Interviewer: What surface does this binder cover?

Designer: A largely hydrophobic patch of helices and an adjoining loop on a CAT RNA binding domain-containing protein from Corynebacterium. The binder is a nanobody. Every structure and binding outcome here is computed from a modelled interface, not measured.

Interviewer: The target sequence is: MKIVRVLNNNVVLATRDDGGEVVLTGWGLGFGKKAGQPVDKSKVKQVFVPEHGRNVDNMGSLLASLDLDYVDLATNLVDGVAGALIPHPESATVIALADHIQMSIKGRA

The starting nanobody is: EVQLVESGGGLVQAGESLRLSCAASGSIGIILLSGWYRQPPGKQREGVAAILINGATYYAESVKGRFAISKANAKNTVYLQMNSLRPEDTAVYYCKVILIRGSYWGQGTQVTVSS

Predicted structure:
Amino acid sequence: MKIVRVLNNNVVLATRDDGGEVVLTGWGLGFGKKAGQPVDKSKVKQVFVPEHGRNVDNMGSLLASLDLDYVDLATNLVDGVAGALIPHPESATVIALADHIQMSIKGRA
Amino acid sequence: EVQLVESGGGLVQAGESLRLSCAASGSIGIILLSGWYRQPPGKQREGVAAILINGATYYAESVKGRFAISKANAKNTVYLQMNSLRPEDTAVYYCKVILIRGSYWGQGTQVTVSS
């Protein structure tokens, strides 16, 4: 995978070898990187694939606005119900949940 | 400590309705997920319905259109409205909540649906 754009230290937009665009998250994944460079696969924590013609740049911007700890928490919640209840969770579900958790916790402070 | 108390189970005839309640008490804080699971006789526990902190709801295929999960955040209470009950819905129903610090289960309430 190659970097298309670095959104922050932890979030990059990348192209897969098949040409599909994805958003990648991981601690330090974007630090010191530039567009056109290969992705450091050892730092990739999650891959977010845009659903059904959705704009990958919008998805990337949303993820870049989130603390990765809340993204991880949302992922674990969705995985916990994914069996019979959510057999194939969408990226948008995880992102929306992470945003809500972040707003709920930080808004209480 | 966190305690979950289920209520509303019982014996009903097929086609009837029941409403389950699960009240959470103690040092609750933010509830990330509330859900209902069931264990039919001689079978493994299975997920029935869940409601997430953002209000999103999910249902097992076998109960879609018949069951509805909801919550009252001010009461730390989650509900399961069970309509058009079938004998196959016979099970012990368990409440589950997920907090930041961990998951908690209720003791279960029996639902029995006779023909």
């Amino acid at each position: 995978m190659k970097i298309v754009r670095v959104l922050n230290n932890n979030v990059v937009l990348a192209t897969r070898d098949d040409g599909g665009e994805v958003v990648l998250t991981g601690w330090g994944l974007g630090f010191g990187k530039k567009a056109g460079q290969p992705v450091d696969k050892s730092k990739v924590k999650q891959v977010f694939v845009p659903e059904h013609g959705r704009n990958v740049d919008n998805m990337g911007s949303l993820l870049a606005s989130l603390d990765l700890d809340y993204v991880d928490l949302a992922t674990n919640l969705v995985d916990g119900v994914a069996g019979a209840l959510i057999p194939h969770p969408e990226s948008a579900t995880v992102i929306a949940l992470a945003d809500h958790i972040q707003m709920s916790i930080k808004g209480r402070a | 400590e966190v305690q979950l108390v289920e209520s509303g189970g019982g014996l009903v005839q097929a086609g009837e309705s029941l409403r389950l309640s699960c009240a959470a008490s103690g040092s609750i804080g933010i509830i990330l997920l509330s859900g209902w699971y069931r264990q039919p006789p001689g079978k493994q526990r299975e997920g029935v319905a869940a409601i997430l902190i953002n209000g999103a709801t999910y249902y097992a295929e076998s109960v879609k259109g018949r069951f509805a999960i909801s919550k009252a955040n001010a009461k730390n209470t989650v509900y399961l409205q069970m309509n058009s009950l079938r004998p196959e819905d016979t099970a012990v129903y368990y409440c589950k909540v997920i907090l930041i610090r961990g998951s908690y289960w209720g003791q279960g309430t029996q639902v029995t649906v006779s023909s």

Numbering runs sequentially along each chain, without an antibody scheme. Where do the two meet?

Designer: In the binder's CDR1, I30 lies against target S104 and I105, L32 against target L73, L77 and I101, and L33 against target L77 and V81. In CDR2, L52 meets target L97, while I53 and N54 touch target H100, with a hydrogen bond from the I53 backbone. Binder Y58 covers the target's loop residues L85 and I86, and I98 in CDR3 reaches target L77.

Interviewer: That nanobody is our baseline. Which way does affinity move with I30→R/L33→F/Y58→F?

Designer: Sharply downward, in the prediction. All three positions originally touch hydrophobic side chains, and the variant has no reliable placement on the target. Added charge or bulk could be responsible, but the edits cannot be separated.

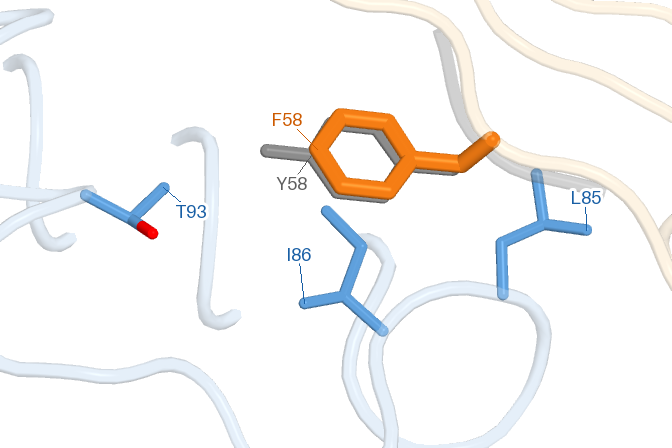
Binder Y58→F near target L85, I86 and T93, with the old side chain gray, the new one orange and target residues blue. Throughout, dashed lines are the polar contacts of just the one model drawn; only those that persist from model to model count as bonds in the text.

Interviewer: How does L32→F/N54→T alter the interaction?

Designer: The modelled interaction is diminished. Binder F32 keeps target L77 and I101 but trades L73 for I105, while binder T54 adds target L97 alongside H100. Touching more residues evidently need not mean fitting better.

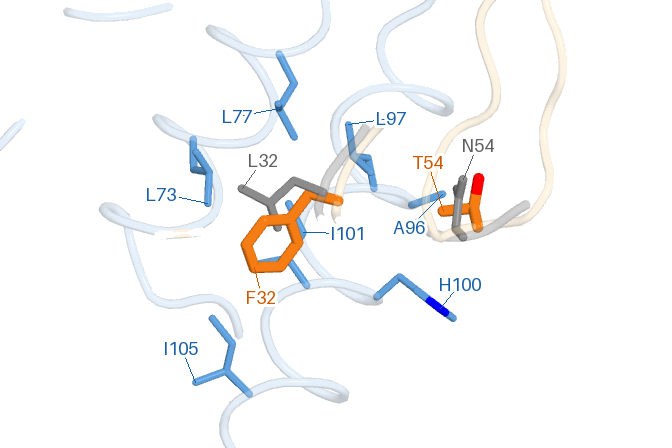
Binder L32→F/N54→T among target L73, L77, L97, H100, I101 and I105.

Interviewer: Does Y58→V make it bind better?

Designer: No, it is predicted to bind worse. Valine still touches target L85 and I86, but its short, branched side chain probably covers that loop less fully than an aromatic ring does.

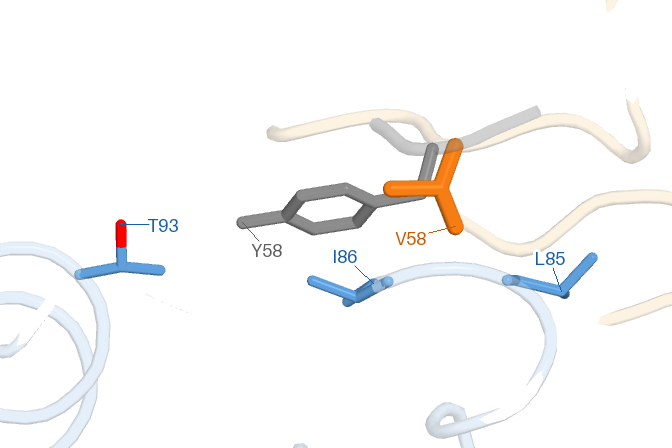
Binder Y58→V beside target L85, I86 and T93.

Interviewer: L32→D/I53→V: gain, loss, or wash?

Designer: A large predicted loss, with no trustworthy bound arrangement. Aspartate would bring a charge among target L73, L77 and I101, which is usually costly. The other edit, though, alters the residue that hydrogen-bonds to target H100, so either could matter.

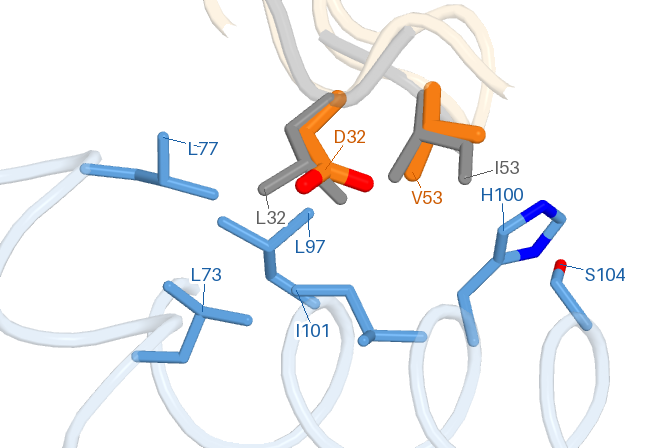
Binder L32→D/I53→V laid onto the earlier design's pose, near target L73, L77, H100 and I101.

Interviewer: Where does affinity go with L32→I/I53→V?

Designer: Far downward again, as modelled, and the placement is again uncertain. Binder position 32 stays hydrophobic, so charge cannot explain both results. The shared I53→V is a suspect, but isoleucine's branching near the backbone might also fit poorly at 32.

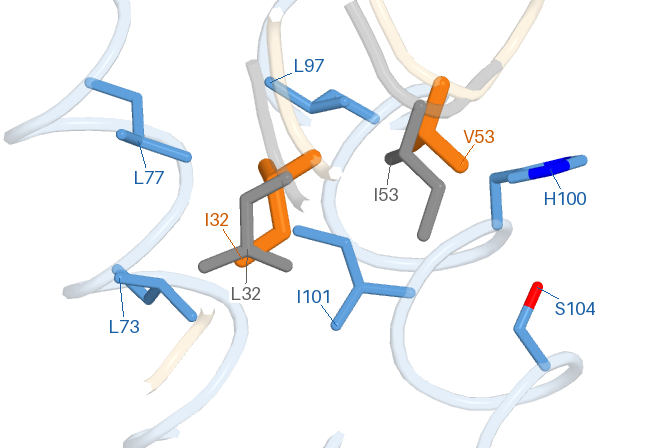
Binder L32→I/I53→V near target L73, L77, H100 and I101.

Interviewer: What does N54→P do to the interaction?

Designer: It weakens the predicted interaction. Proline keeps target H100 and adds L97, but neighbouring binder I53 loses its backbone hydrogen bond to H100. Proline's ring restricts the backbone and may bend CDR2 out of the shape that bond needs.

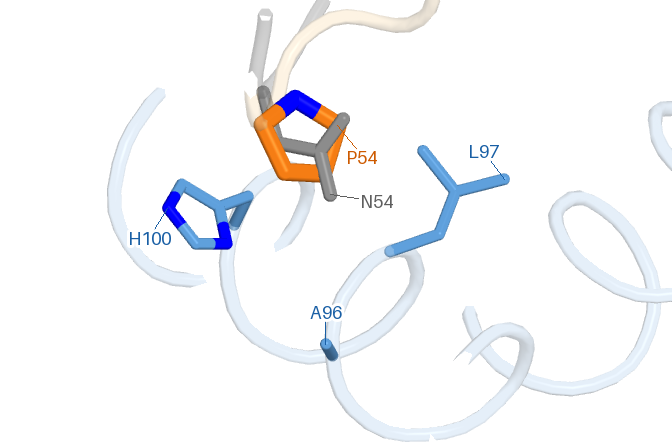
Binder N54→P beside target A96, L97 and H100.

Interviewer: Is binding any better with L33→A/A56→L/Y58→F?

Designer: Yes, predicted binding goes up, and this becomes the baseline. Binder A33 keeps target L77 but gives up V81. Position 56, previously without a steady contact, now grazes target T93, and F58 covers the target's L85 and I86 as tyrosine did. Less crowding at 33 or extra hydrophobic surface at 56 might help, but no single edit can take the credit.

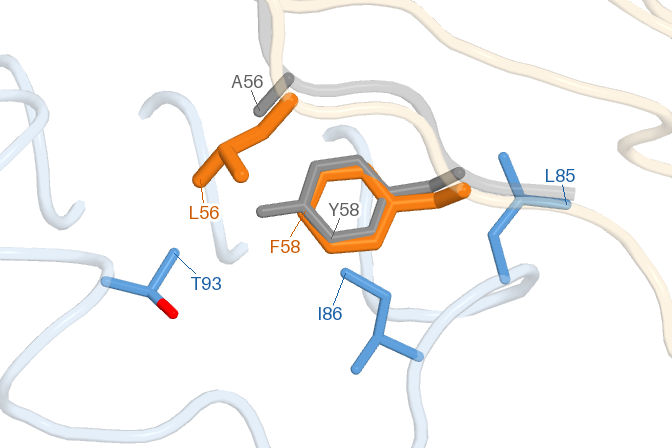
Binder A56→L/Y58→F near target L85, I86 and T93.

Interviewer: Is I30→Y/F58→Y a gain, a loss, or a wash?

Designer: A computed wash, so neither edit is kept. In this baseline, binder I30 touches target S104, I105 and R108. Tyrosine drops R108 but hydrogen-bonds to the S104 backbone, possibly an even trade. Either ring at binder position 58 covers the same loop residues.

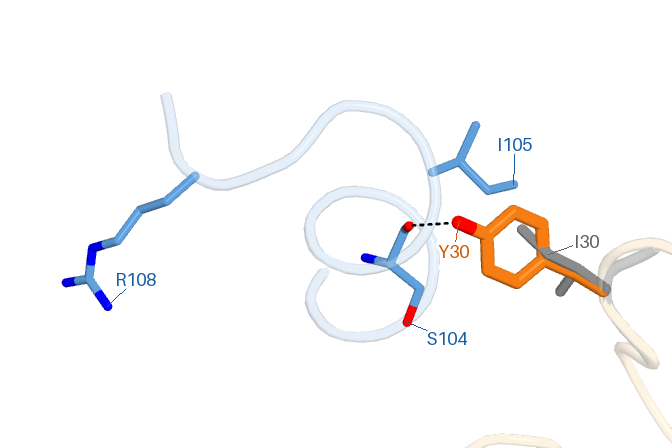
Binder I30→Y beside target S104, I105 and R108.

Interviewer: Which direction does I100→L/S103→A take affinity?

Designer: Nowhere much; predicted affinity stays put, as does the baseline. Leucine meets target I105 just as isoleucine did, and binder position 103 has no lasting contact with either side chain.

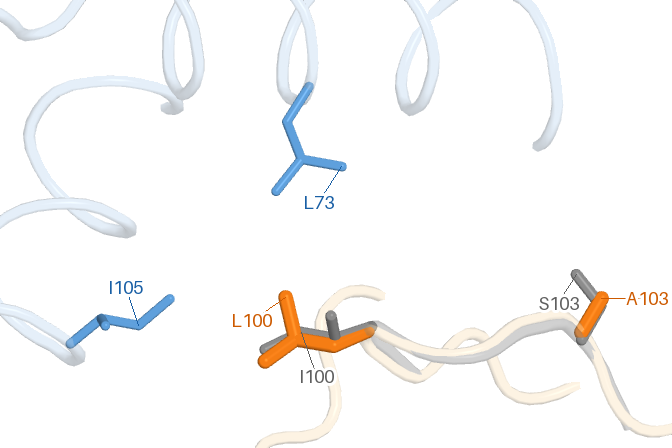
Binder I100→L/S103→A with target L73 and I105.

Interviewer: How does the interaction respond to I30→E/A33→L?

Designer: It is predicted to weaken. Glutamate forms a salt bridge with target R108 but loses the packing against S104 and I105, while leucine at 33 touches target V81 instead of L77. A salt bridge may not repay the cost of taking charges out of water, though either edit could be responsible.

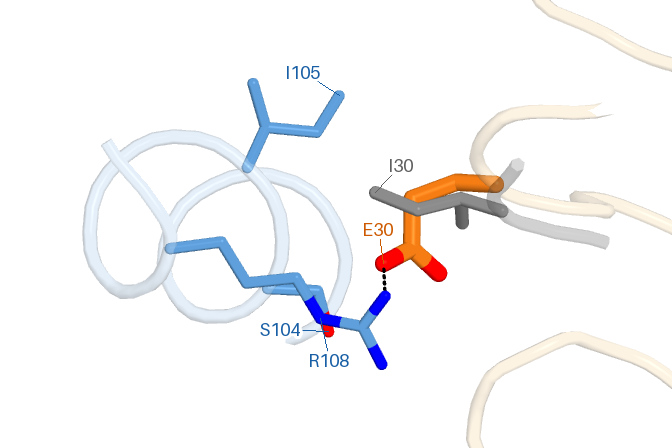
Binder I30→E beside target S104, I105 and R108.

Interviewer: Does L32→F/A33→S/N54→H improve binding?

Designer: No, modelled binding is far worse. Binder F32 adds target I105, and H54 adds target A96 and L97, both keeping their old partners. Binder S33 leaves target L77 and only brushes V81. A hydroxyl in hydrophobic surroundings or crowding by the rings could hurt, but the contacts alone don't explain so large a drop.

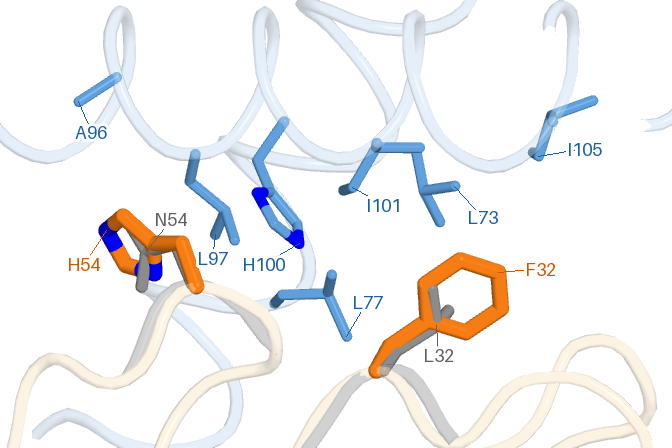
Binder L32→F/N54→H among target L73, L77, A96, L97, H100, I101 and I105.

Interviewer: And L52→F: gain, loss, or wash?

Designer: A predicted gain, carried into the baseline. Leucine reached only target L97, whereas phenylalanine also reaches L77, V78, V81 and I86. The ring seems to fill a hydrophobic hollow between the helices and the loop. Binder A50 also picks up target V81, although binder I30 loses target S104 and I105, and A33 loosens from target L77.

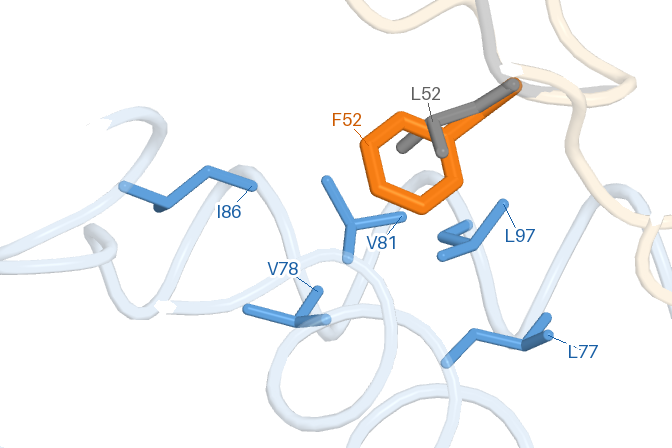
Binder L52→F among target L77, V78, V81, I86 and L97.

Interviewer: Which way does A33→I move affinity?

Designer: Expected affinity stays about level, so alanine remains. Isoleucine turns a faint touch on target L77 into packing against L77 and V81. Meanwhile, binder A50 loses target V81 and binder F52 loses target L77, which suggests these side chains compete for the same surface.

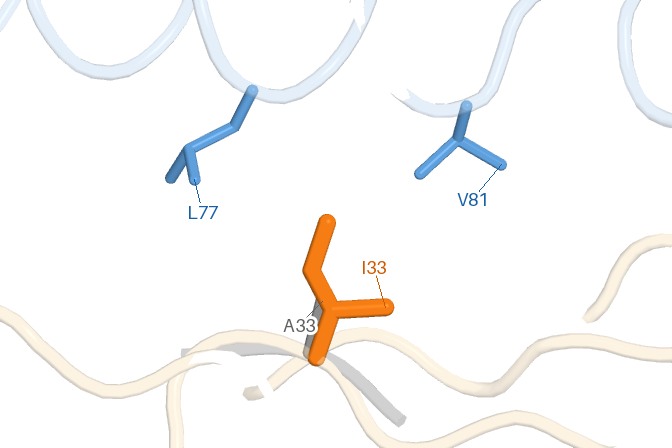
Binder A33→I beside target L77 and V81.

Interviewer: How does F52→Y/I53→Y change the interaction?

Designer: The computed interaction is greatly diminished. Binder Y52 keeps target V78 and V81 but loses L77, I86 and L97. Binder Y53 retains target H100, adds L97 and hydrogen-bonds to the A96 backbone. Contacts shift elsewhere too: binder L32 trades target L73 for L97, and N54 leaves target H100. A buried hydroxyl at 52 or extra bulk at 53 may be displacing the binder.

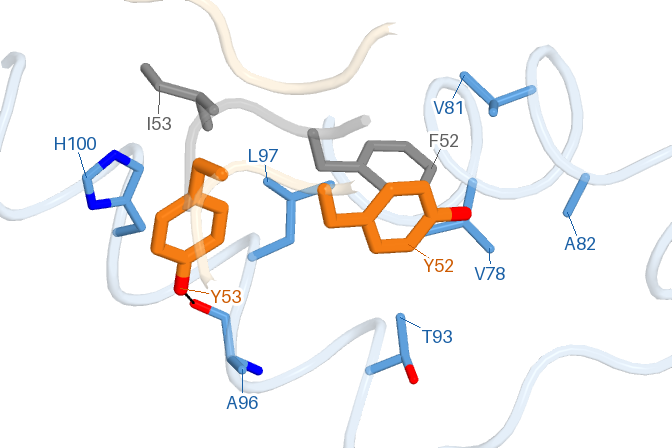
Binder F52→Y/I53→Y near target V78, V81, A96, L97 and H100.

Interviewer: Does G35→I/Y59→H make it bind better?

Designer: Yes, binding is predicted to rise, and both edits join the baseline. Glycine had no steady contact, while isoleucine rests on target V81, as binder A50 eases off it. Binder I30 regains target S104, and A33 regains target L77. Position 59 only skims target L85 before and after. Filling space beside V81 is a plausible explanation, though neither edit appears alone.

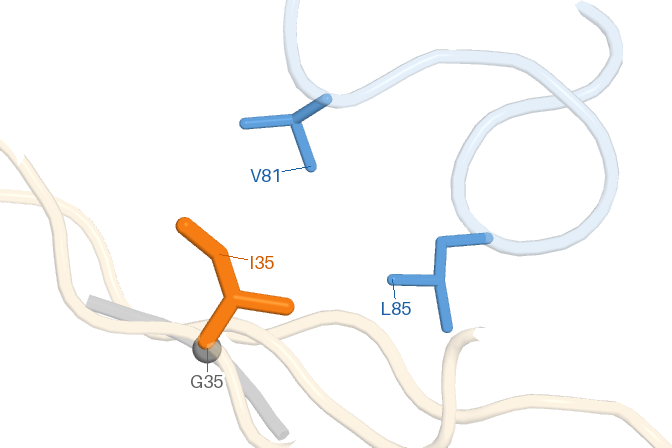
Binder G35→I near target V81 and L85.

Interviewer: A quick check on A50→G: gain, loss, or wash?

Designer: A wash in the prediction, and the baseline stands. Alanine's light contacts with target V81 and L85 disappear. Binder F58 gains target V81, while A33 loses target L77 and L56 loses target T93. The methyl group seems to matter little on balance.

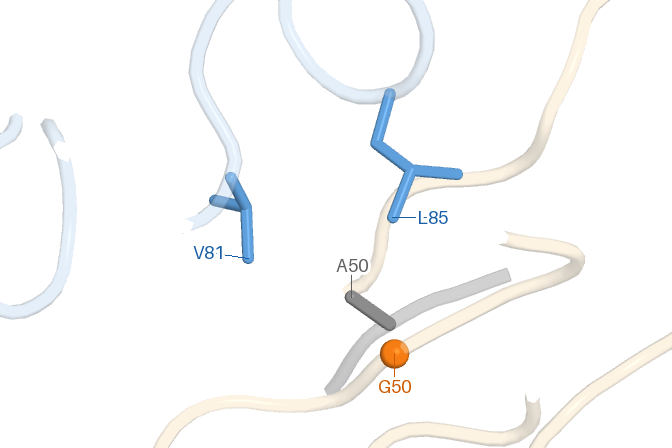
Binder A50→G near target V81 and L85.

Interviewer: Where does L32→Y/A33→V/L56→M send affinity?

Designer: Modelled affinity hardly moves, so these edits are left behind. Each new side chain keeps its predecessor's target partners: L73, L77 and I101 for tyrosine, L77 for valine, and T93 for methionine. Binder I30 loses target S104. In this setting, at least, position 32 can accommodate a ring.

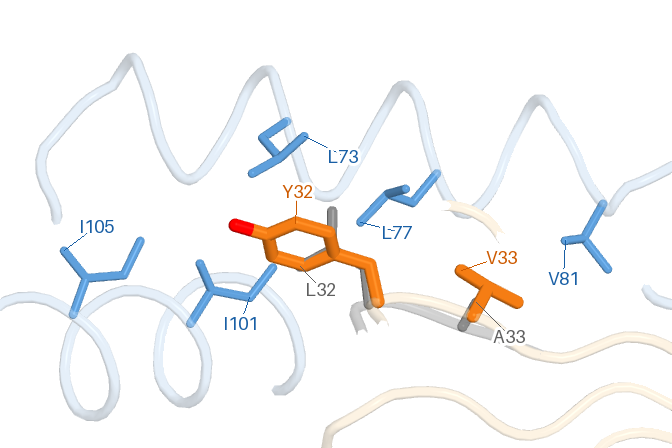
Binder L32→Y/A33→V among target L73, L77, V81 and I101.

Interviewer: What happens to the interaction with L32→V/A33→Y/F58→L?

Designer: It is predicted to be much weaker, and there is no dependable complex to inspect. Valine may fall short of target L73, L77 and I101, tyrosine may crowd target L77, and leucine removes the ring over target I86. Those are inferences from the old contacts only.

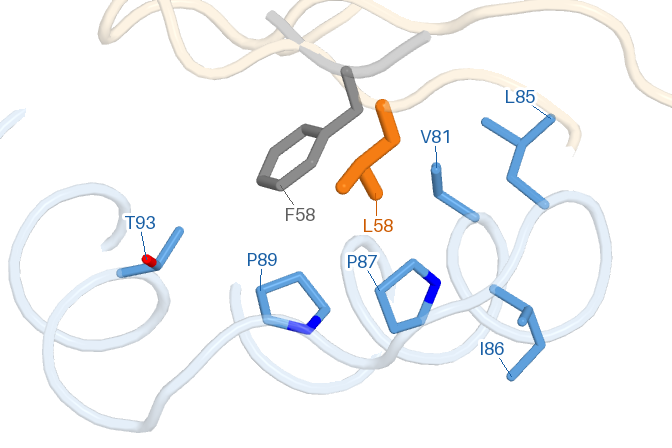
Binder F58→L near target V81, L85, I86 and T93.

Interviewer: Which design comes out best overall?

Designer: The one carrying L33→A/G35→I/L52→F/A56→L/Y58→F/Y59→H. It is predicted to bind far better than the start, and its interface is modelled with confidence.

Its sequence is: EVQLVESGGGLVQAGESLRLSCAASGSIGIILASIWYRQPPGKQREGVAAIFINGLTFHAESVKGRFAISKANAKNTVYLQMNSLRPEDTAVYYCKVILIRGSYWGQGTQVTVSS

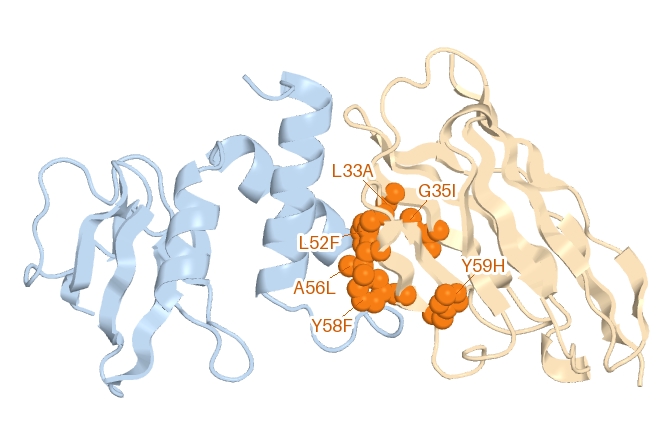
The whole final complex, with the target pale blue, the binder pale orange and side chains that differ from the start as orange spheres.

Interviewer: So what does this target want from a binder?

Designer: The predictions favor well-fitted hydrophobic side chains around target L77 and V81. The clearest case is binder F52, which spans those two, I86 and L97. They also favor a ring at binder position 58 over target I86, where phenylalanine or tyrosine serves and valine does worse. Binder I35 against target V81 and L56 against target T93 belong to improved variants, though always alongside other edits. Binder I98 also rests on target L77, but is never varied.

In CDR1, the predictions support leucine at 32 against target L73, L77 and I101, with tyrosine tolerated in one combination. Alanine, valine or isoleucine suits 33, and isoleucine or tyrosine suits 30. In CDR2, they favor keeping I53 and N54, with the backbone hydrogen bond to target H100.

They disfavor proline at binder position 54. Variants with charge at 30 or 32, isoleucine or valine at 32, serine or a ring at 33, or tyrosines at 52 and 53 also fare poorly, although those edits never come alone. A new salt bridge or hydrogen bond is no guarantee of better predicted binding, so check what packing is given up to make it.